# Nanobody variants against a Paenibacillus thioredoxin domain-containing protein

Target sequence: MKEMNQQELLEALERKGEPLVVFFYTPLCGTCKAARRMLEVAEHLLPKELLIAAGNVNMLPMLVNTYRISSVPALLVAPADRSKAPHIYYSMGSVERVLDYIRSVTS

Starting nanobody (VHH, 120 residues): QLQLVESGGGLVQPGGSLRLSCEASGFTFSISPMAWYRQAPGKQRELVAWIMSGGSTWYADSVKGRFTISRDNAKNTVYLQMNSLRPEDTAIYYCAKFSLSAFHFIYNYWGKGTPVTVSS

Modelled complex:
Amino acid sequence: MKEMNQQELLEALERKGEPLVVFFYTPLCGTCKAARRMLEVAEHLLPKELLIAAGNVNMLPMLVNTYRISSVPALLVAPADRSKAPHIYYSMGSVERVLDYIRSVTS
Amino acid sequence: QLQLVESGGGLVQPGGSLRLSCEASGFTFSISPMAWYRQAPGKQRELVAWIMSGGSTWYADSVKGRFTISRDNAKNTVYLQMNSLRPEDTAIYYCAKFSLSAFHFIYNYWGKGTPVTVSS
């Protein structure tokens, strides 16, 4: 999972042809820490080529505004076909659920 | 107690300039991203500009090149310098602080607003 800044994430979201996963969090957020661990486990079960990024929402005001991220933790999953809107998920209670979110958009 | 108090609005002719100020208290201003929003009559509130704690800025396309956001961490104040004003800039301008609730909901804390009217 790669930490990315606002400019890097904006460029990745504009790039067509490959799916993208973005994990939104804040430091000192216990539920974010738990969600990150689940996503790290899920990452081992996903294609190695899939870009899974992370970002601290305090440093990402444009993404928060553009995609209307309403709480953390949040998982944004953008399909390779960028004409379709990304899907945003807030309930990351298990590794299986995280895998379902990602696979439902990316395969 | 968290407060945001805007000032500097008023009536100005097209092509004129105004400088808005927002004095902040009740939080650690120097590490907080700050923003200006505006709301024209009958329209939704829209983001105009924001500034990160480290000084990085962003502007809506409609104001880019005409407006400048800045901050003075020593005075706990964020500014919006508005140049080359147009009638479509007429709105109530709000200072905003990006915030998280105890349950990690993202929201803005809003000031009272300062009205700006651009007309002949």
């Amino acid at each position: 999972m790669k930490e990315m800044n606002q400019q890097e994430l904006l460029e990745a979201l504009e790039r067509k042809g490959e799916p993208l996963v973005v994990f939104f969090y804040t430091p000192l957020c216990g539920t974010c820490k738990a969600a990150r661990r689940m996503l790290e486990v899920a990452e081992h079960l996903l294609p190695k080529e899939l870009l899974i990024a992370a970002g601290n929402v305090n440093m990402l005001p444009m993404l928060v505004n553009t995609y209307r991220i309403s709480s953390v933790p949040a998982l944004l999953v953008a399909p390779a076909d960028r004409s379709k809107a990304p899907h945003i998920y807030y309930s990351m209670g298990s590794v299986e659920r995280v895998l379902d979110y990602i696979r439902s958009v990316t395969s | 107690q968290l407060q945001l108090v805007e000032s500097g609005g008023g009536l100005v002719q097209p092509g004129g300039s105004l400088r808005l100020s927002c004095e902040a208290s009740g939080f650690t201003f120097s590490i907080s991203p700050m923003a200006w929003y505006r709301q024209a009559p009958g329209k939704q509130r829209e983001l105009v500009a924001w500034i990160m704690s480290g000084g990085s800025t962003w502007y809506a396309d409609s104001v880019k090149g005409r407006f400048t956001i800045s901050r003075d961490n020593a005075k706990n104040t964020v500014y919006l310098q508005m140049n080359s004003l147009r009638p479509e800039d007429t709105a109530i301008y709000y200072c905003a602080k990006f915030s998280l609730s105890a349950f990690h909901f993202i929201y803005n804390y809003w000031g009272k607003g300062t009205p700006v009217t651009v007309s002949s």

The target is a thioredoxin domain-containing protein from Paenibacillus, or possibly one domain of it. The site combines target helix residues Q6, T31, V57, N58, M59, P61, M62, V64 and N65 with loop residues T26, L28, C29 and I69 to V72. All structures and binding effects here are computed predictions, not experimental findings.

Each variant is made from, and compared with, the best design so far, called the parent sequence. Substitutions are always in the binder. Numbering is sequential along each chain and follows no antibody scheme.

## 1. H104→F

H104 lies in CDR3. The starting design has no reliable placement on the target, so its contacts are unknown. With H104→F, the binder likely ranks below the parent sequence. Its placement remains uncertain, and no contact explains the decline.

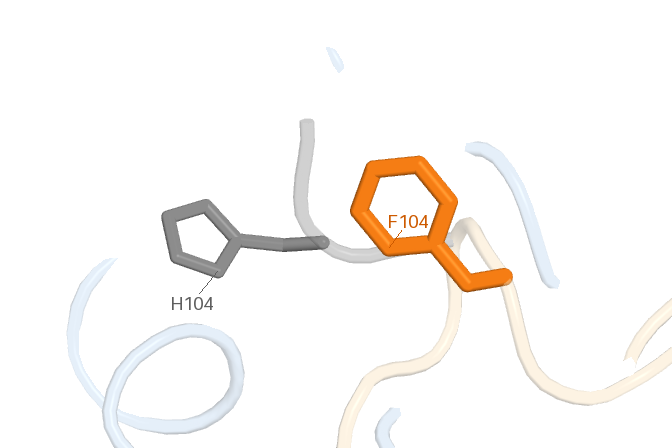
H104→F, with the old binder laid onto the new pose, the old side chain gray and the new one orange; target residues, blue elsewhere, are too distant to draw. Only one of the repeated predictions is pictured each time, with dashes for its possible hydrogen bonds; a bond that most other predictions lack is treated as absent in the text.

## 2. W50→G

W50, in CDR2, likewise has no assignable partners. By the model's reckoning, the W50→G variant is a weaker binder than the parent sequence. Glycine removes the side chain and loosens the backbone, but without a dependable pose the cause stays open.

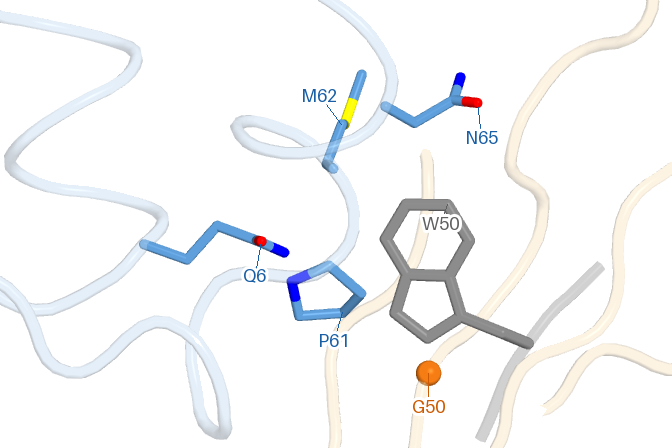
W50→G with target Q6, P61, M62 and N65.

## 3. P33→N

P33 sits in CDR1, with its contacts undefined. Due to P33→N, the interaction is predicted to be undermined. The variant still has no settled position on the target, so the structure offers no explanation.

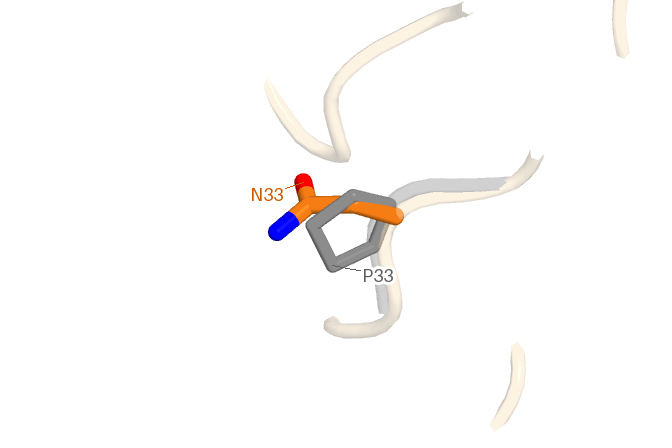
P33→N, with the old binder laid onto the new pose and no target residue near enough to draw.

## 4. M52→H/W58→S

This variant changes two CDR2 residues, M52 and W58, neither with known contacts. Predicted affinity for the target improves, and M52→H/W58→S is carried forward.

The binder now takes a defined pose. Its H52 rests against target M59, while its S58 hydrogen-bonds to target Q6 and touches M62. A small hydroxyl side chain may fit beside Q6 better than a bulky indole, although the gain cannot be assigned to either substitution alone.

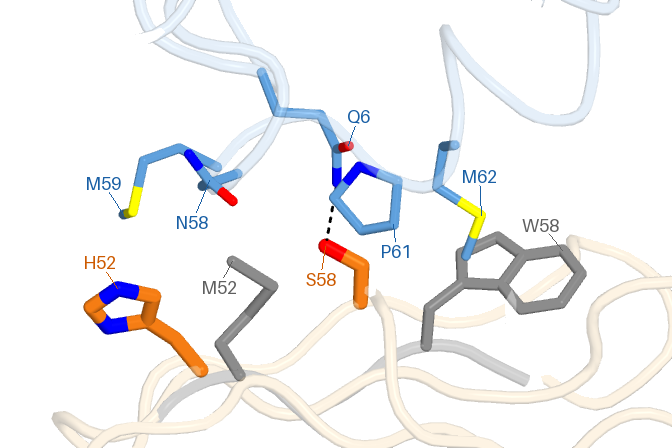
M52→H/W58→S with target Q6, N58, M59, P61 and M62.

## 5. Y59→R/I106→L

Binder Y59 in CDR2 only grazes target M62. I106 in CDR3 nestles among target V57, V64, I69, S70 and S71, and forms a main-chain hydrogen bond with the S70 backbone. The modelled outcome of Y59→R/I106→L is a greatly destabilized complex.

The defined pose is lost. Leucine branches differently from isoleucine and may fit this enclosed spot poorly, but the new charge at binder position 59 could also be responsible.

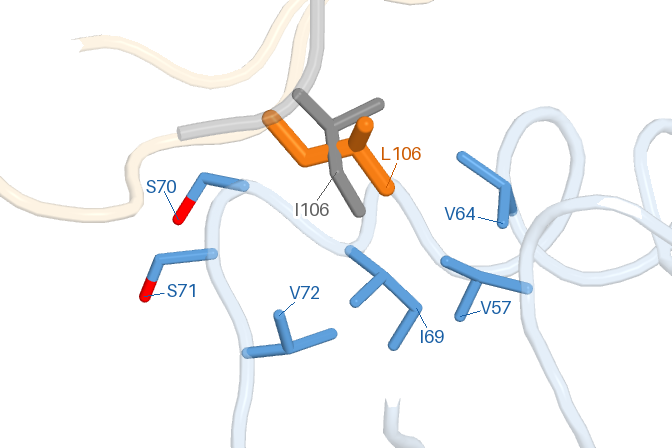
I106→L with target V57, V64, I69, S70, S71 and V72.

## 6. W50→L/H52→L

In CDR2, W50 lies against target M59 and P61, and H52 against M59. With W50→L/H52→L, the binder likely ranks far below the parent sequence. It can no longer be placed reliably. Two branched side chains may cover this patch less well than flat rings, though their separate effects are unknown.

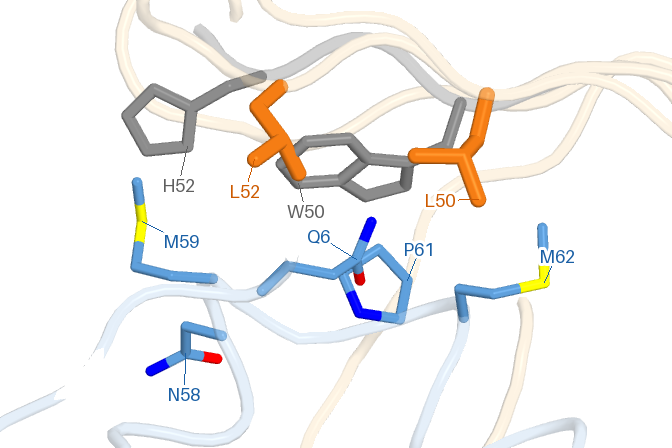
W50→L/H52→L with target Q6, N58, M59, P61 and M62.

## 7. P33→N

In the current parent sequence, P33 makes only glancing contact with target N58. By the model's reckoning, the P33→N variant is a much stronger binder, and it becomes the parent sequence.

Binder N33 hydrogen-bonds to the backbone of target N58, which a proline side chain cannot do. The same substitution was unfavorable in variant 3, suggesting that the amide helps only once CDR2 holds it near its partner.

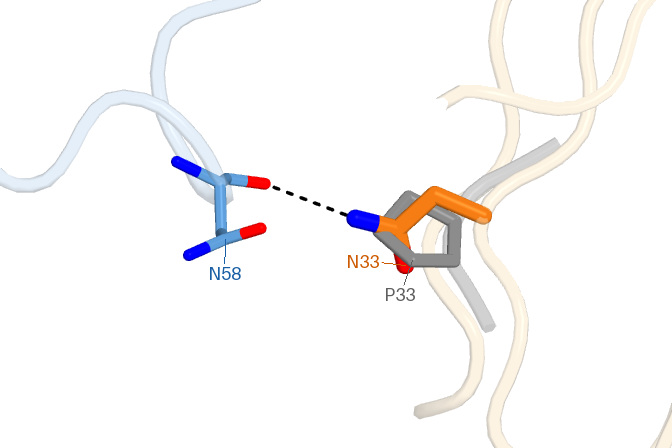
P33→N with target N58.

## 8. F98→S/I106→Y

Both residues belong to CDR3. F98 leans on target N58, while I106 contacts target V57, V64 and I69 to S71 and pairs with the S70 backbone. Due to F98→S/I106→Y, the interaction is expected to be severely undermined.

No dependable pose remains. Serine may leave a gap and tyrosine may crowd its neighbors, and either could account for the loss.

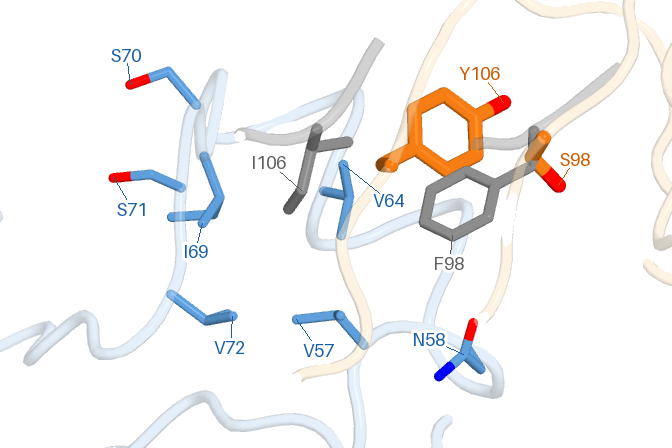
F98→S/I106→Y laid onto the earlier design's pose, with target V57, N58, V64 and I69 to V72.

## 9. S58→N

Binder S58 hydrogen-bonds to target Q6 and touches M62. With S58→N, computed affinity for the target worsens. The new asparagine contacts target P61 instead, and the bond to Q6 is gone. Polarity alone seems insufficient here, and serine's shorter reach probably matters.

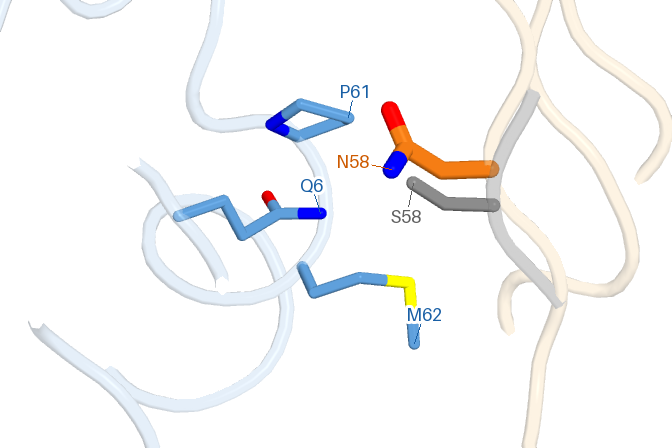
Binder S58→N with target Q6, P61 and M62.

## 10. W50→F

W50 spans target M59 and P61. The predicted outcome of W50→F is a complex of about the same stability, and the parent sequence is retained.

F50 keeps the contact with P61 but not M59, and binder N33 loses its hydrogen bond to the target N58 backbone. The full indole appears dispensable, although the contacts do not explain why these losses cost so little.

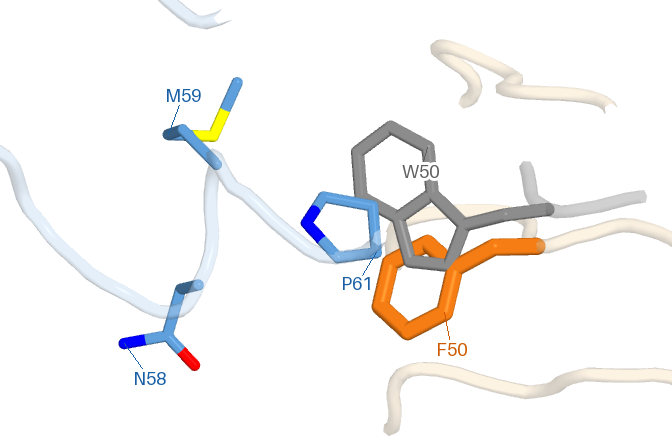
W50→F with target N58, M59 and P61.

## 11. F98→L

The ring of F98 lies against target N58. With F98→L, the binder likely ranks far below the parent sequence. Its position on the target becomes uncertain. Since leucine is also hydrophobic, the size or flat face of phenylalanine is probably what counts.

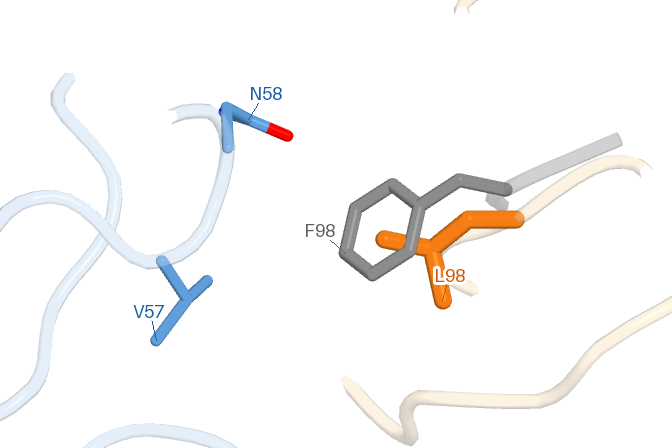
F98→L with target V57 and N58.

## 12. F98→S

Here F98, the neighbor of target N58, becomes serine with no accompanying change. By the model's reckoning, the F98→S variant is a much weaker binder than the parent sequence.

The pose is again unresolved, plausibly because a small polar group cannot replace the ring's surface. This substitution could by itself explain variant 8, leaving the effect of I106→Y unknown.

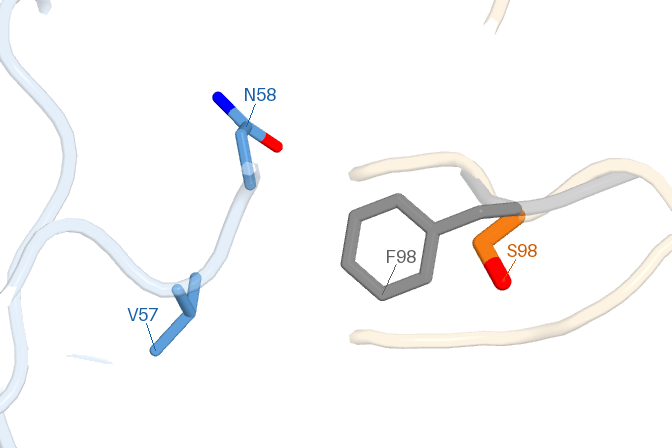
F98→S with target V57 and N58.

## 13. N33→Y

N33 links CDR1 to the backbone of target N58 through a hydrogen bond. Due to N33→Y, the modelled interaction is sharply undermined. Y33 still touches target N58 but makes no such bond. Its hydroxyl probably sits too far out to stand in for the short amide.

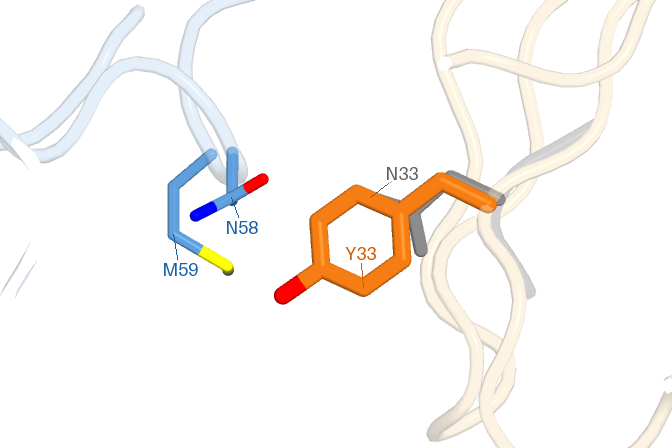
N33→Y with target N58 and M59.

## 14. H52→F

H52 contacts target M59. With H52→F, predicted affinity for the target falls steeply, and the binder has no trustworthy placement. Phenylalanine keeps a flat ring but is larger and lacks nitrogens, so histidine's size or polarity may suit this position better.

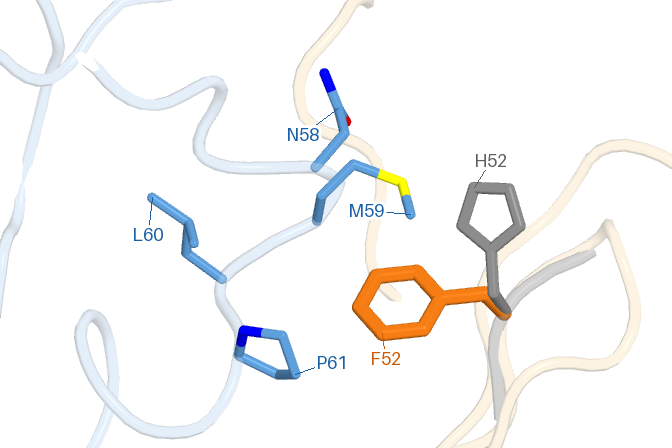
H52→F laid onto the earlier design's pose, with target N58, M59, L60 and P61.

## 15. W50→S/F98→I

W50 covers target M59 and P61, and F98 meets target N58. The computed outcome of W50→S/F98→I is a much less stable complex.

No new contacts can be assigned with confidence. The result resembles the other replacements of F98, making loss of that ring a plausible cause, but this pair does not separate the two effects.

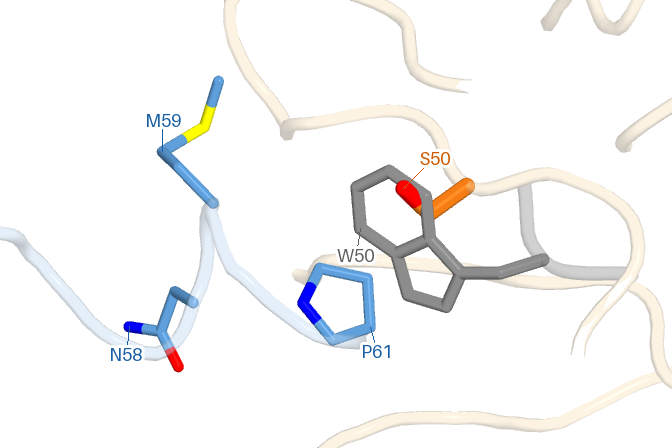
W50→S with target N58, M59 and P61.

## 16. H52→F/L100→I

H52 rests on target M59, and L100 in CDR3 on target T26. With H52→F/L100→I, the binder likely ranks below the parent sequence.

F52 contacts target M59 and P61, while I100 only brushes target T26, V57 and N58. Binder N33 loses its hydrogen bond, and I106 loses contact with target V64, suggesting a shifted interface. The decline is milder than with H52→F alone, so L100→I may partly compensate.

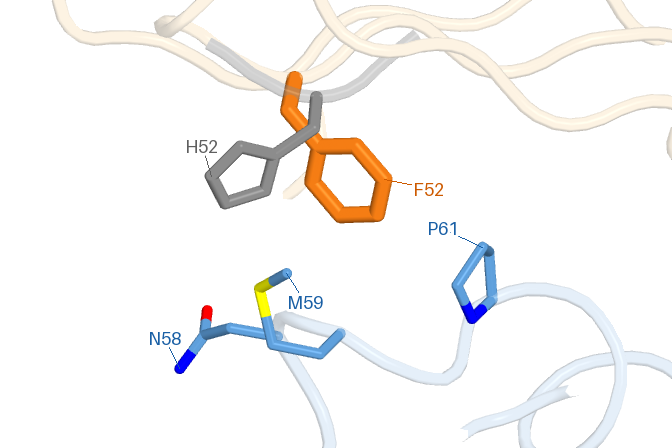
H52→F with target N58, M59 and P61.

## 17. L100→I

L100, which touches target T26, is now changed alone. By the model's reckoning, the L100→I variant is a stronger binder than the parent sequence, and the substitution is kept.

I100 also sits against T26, so the contacts do not explain the gain. Branching closer to the backbone may steady CDR3 or subtly improve the fit.

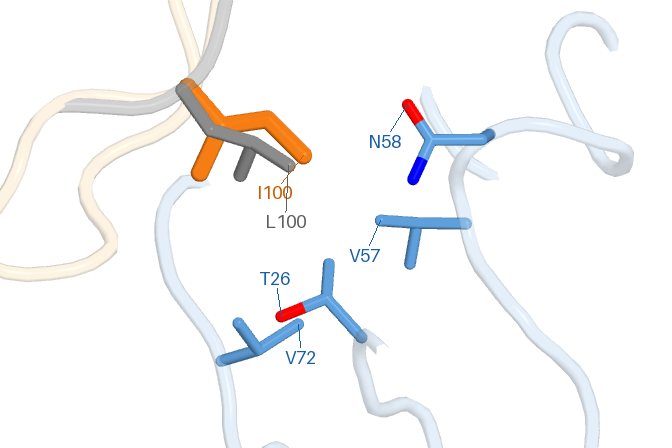
L100→I with target T26, V57, N58 and V72.

## 18. W50→S/H104→F

In this parent sequence, W50 contacts target N58 and P61. H104 lies against target C29 and V72, and its backbone hydrogen-bonds to that of V72. Due to W50→S/H104→F, the interaction is predicted to be reinforced, and both substitutions are carried forward.

S50 still touches P61. F104 keeps the histidine's contacts and backbone bond and also reaches target T26. A nonpolar ring plausibly suits the C29 and V72 surface, but neither substitution is isolated in this background. H104→F alone was unfavorable in variant 1, so any benefit from it appears to depend on the rest of the binder.

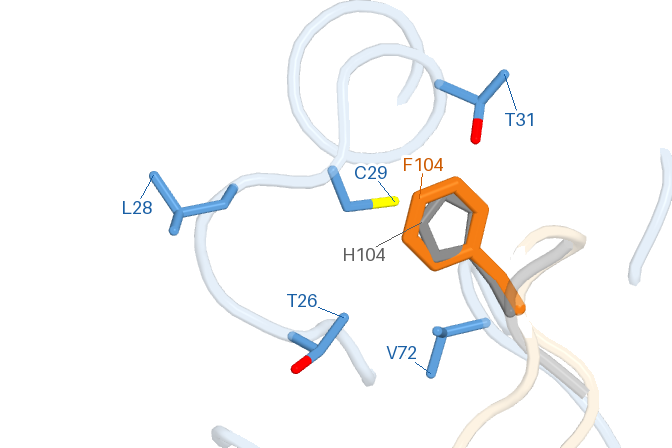
H104→F with target T26, L28, C29, T31 and V72.

## 19. N33→F

N33 still hydrogen-bonds to the backbone of target N58. With N33→F, expected affinity for the target worsens greatly. F33 touches target P61, and the bond is lost. As with tyrosine, contact from a ring seems a poor exchange for a well-placed amide.

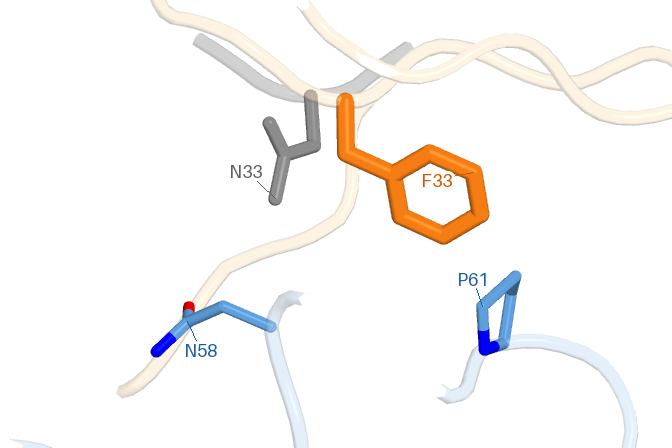
N33→F with target N58 and P61.

## The best design and what the target wants

Variant 18 is the best design overall. It carries P33→N/W50→S/M52→H/W58→S/L100→I/H104→F, has a confidently modelled interface, and is predicted to bind far better than the starting nanobody.

Final sequence: QLQLVESGGGLVQPGGSLRLSCEASGFTFSISNMAWYRQAPGKQRELVASIHSGGSTSYADSVKGRFTISRDNAKNTVYLQMNSLRPEDTAIYYCAKFSISAFFFIYNYWGKGTPVTVSS

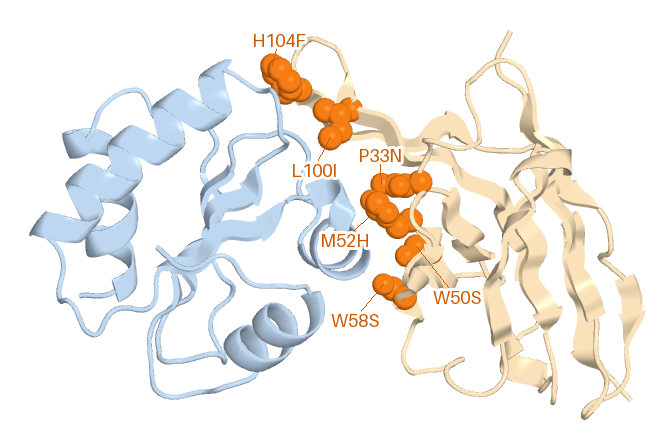
The whole final complex, with the target pale blue, the binder pale orange and side chains that differ from the start as orange spheres.

The predictions favor a hydrophobic CDR3 that pairs its backbone with a target loop, through hydrogen bonds from binder F104 to target V72 and from binder I106 to target S70. The F104 ring covers target T26, C29 and V72, binder F105 meets target S71, and I106 fits among target V57 and I69 to S71. Both variants that replace I106 fare much worse, though each carries a second substitution. Binder position 98 favors phenylalanine against target V57 and N58, and position 100 prefers isoleucine to leucine beside target T26.

In CDR1 and CDR2, the predictions favor compact polar side chains: N33 bonding to the target N58 backbone, H52 against target M59, and S58 bonding to target Q6. Framework residue L47 adds contact with target P61, M62 and N65. Binder position 50 is more permissive, accepting phenylalanine or, alongside F104, serine.

The predictions argue against large aromatic rings at binder position 33, phenylalanine at 52, asparagine at 58 and removal of the ring at 98. These preferences apply to a binder with a defined pose, so a substitution that fares poorly before one exists can be worth testing again.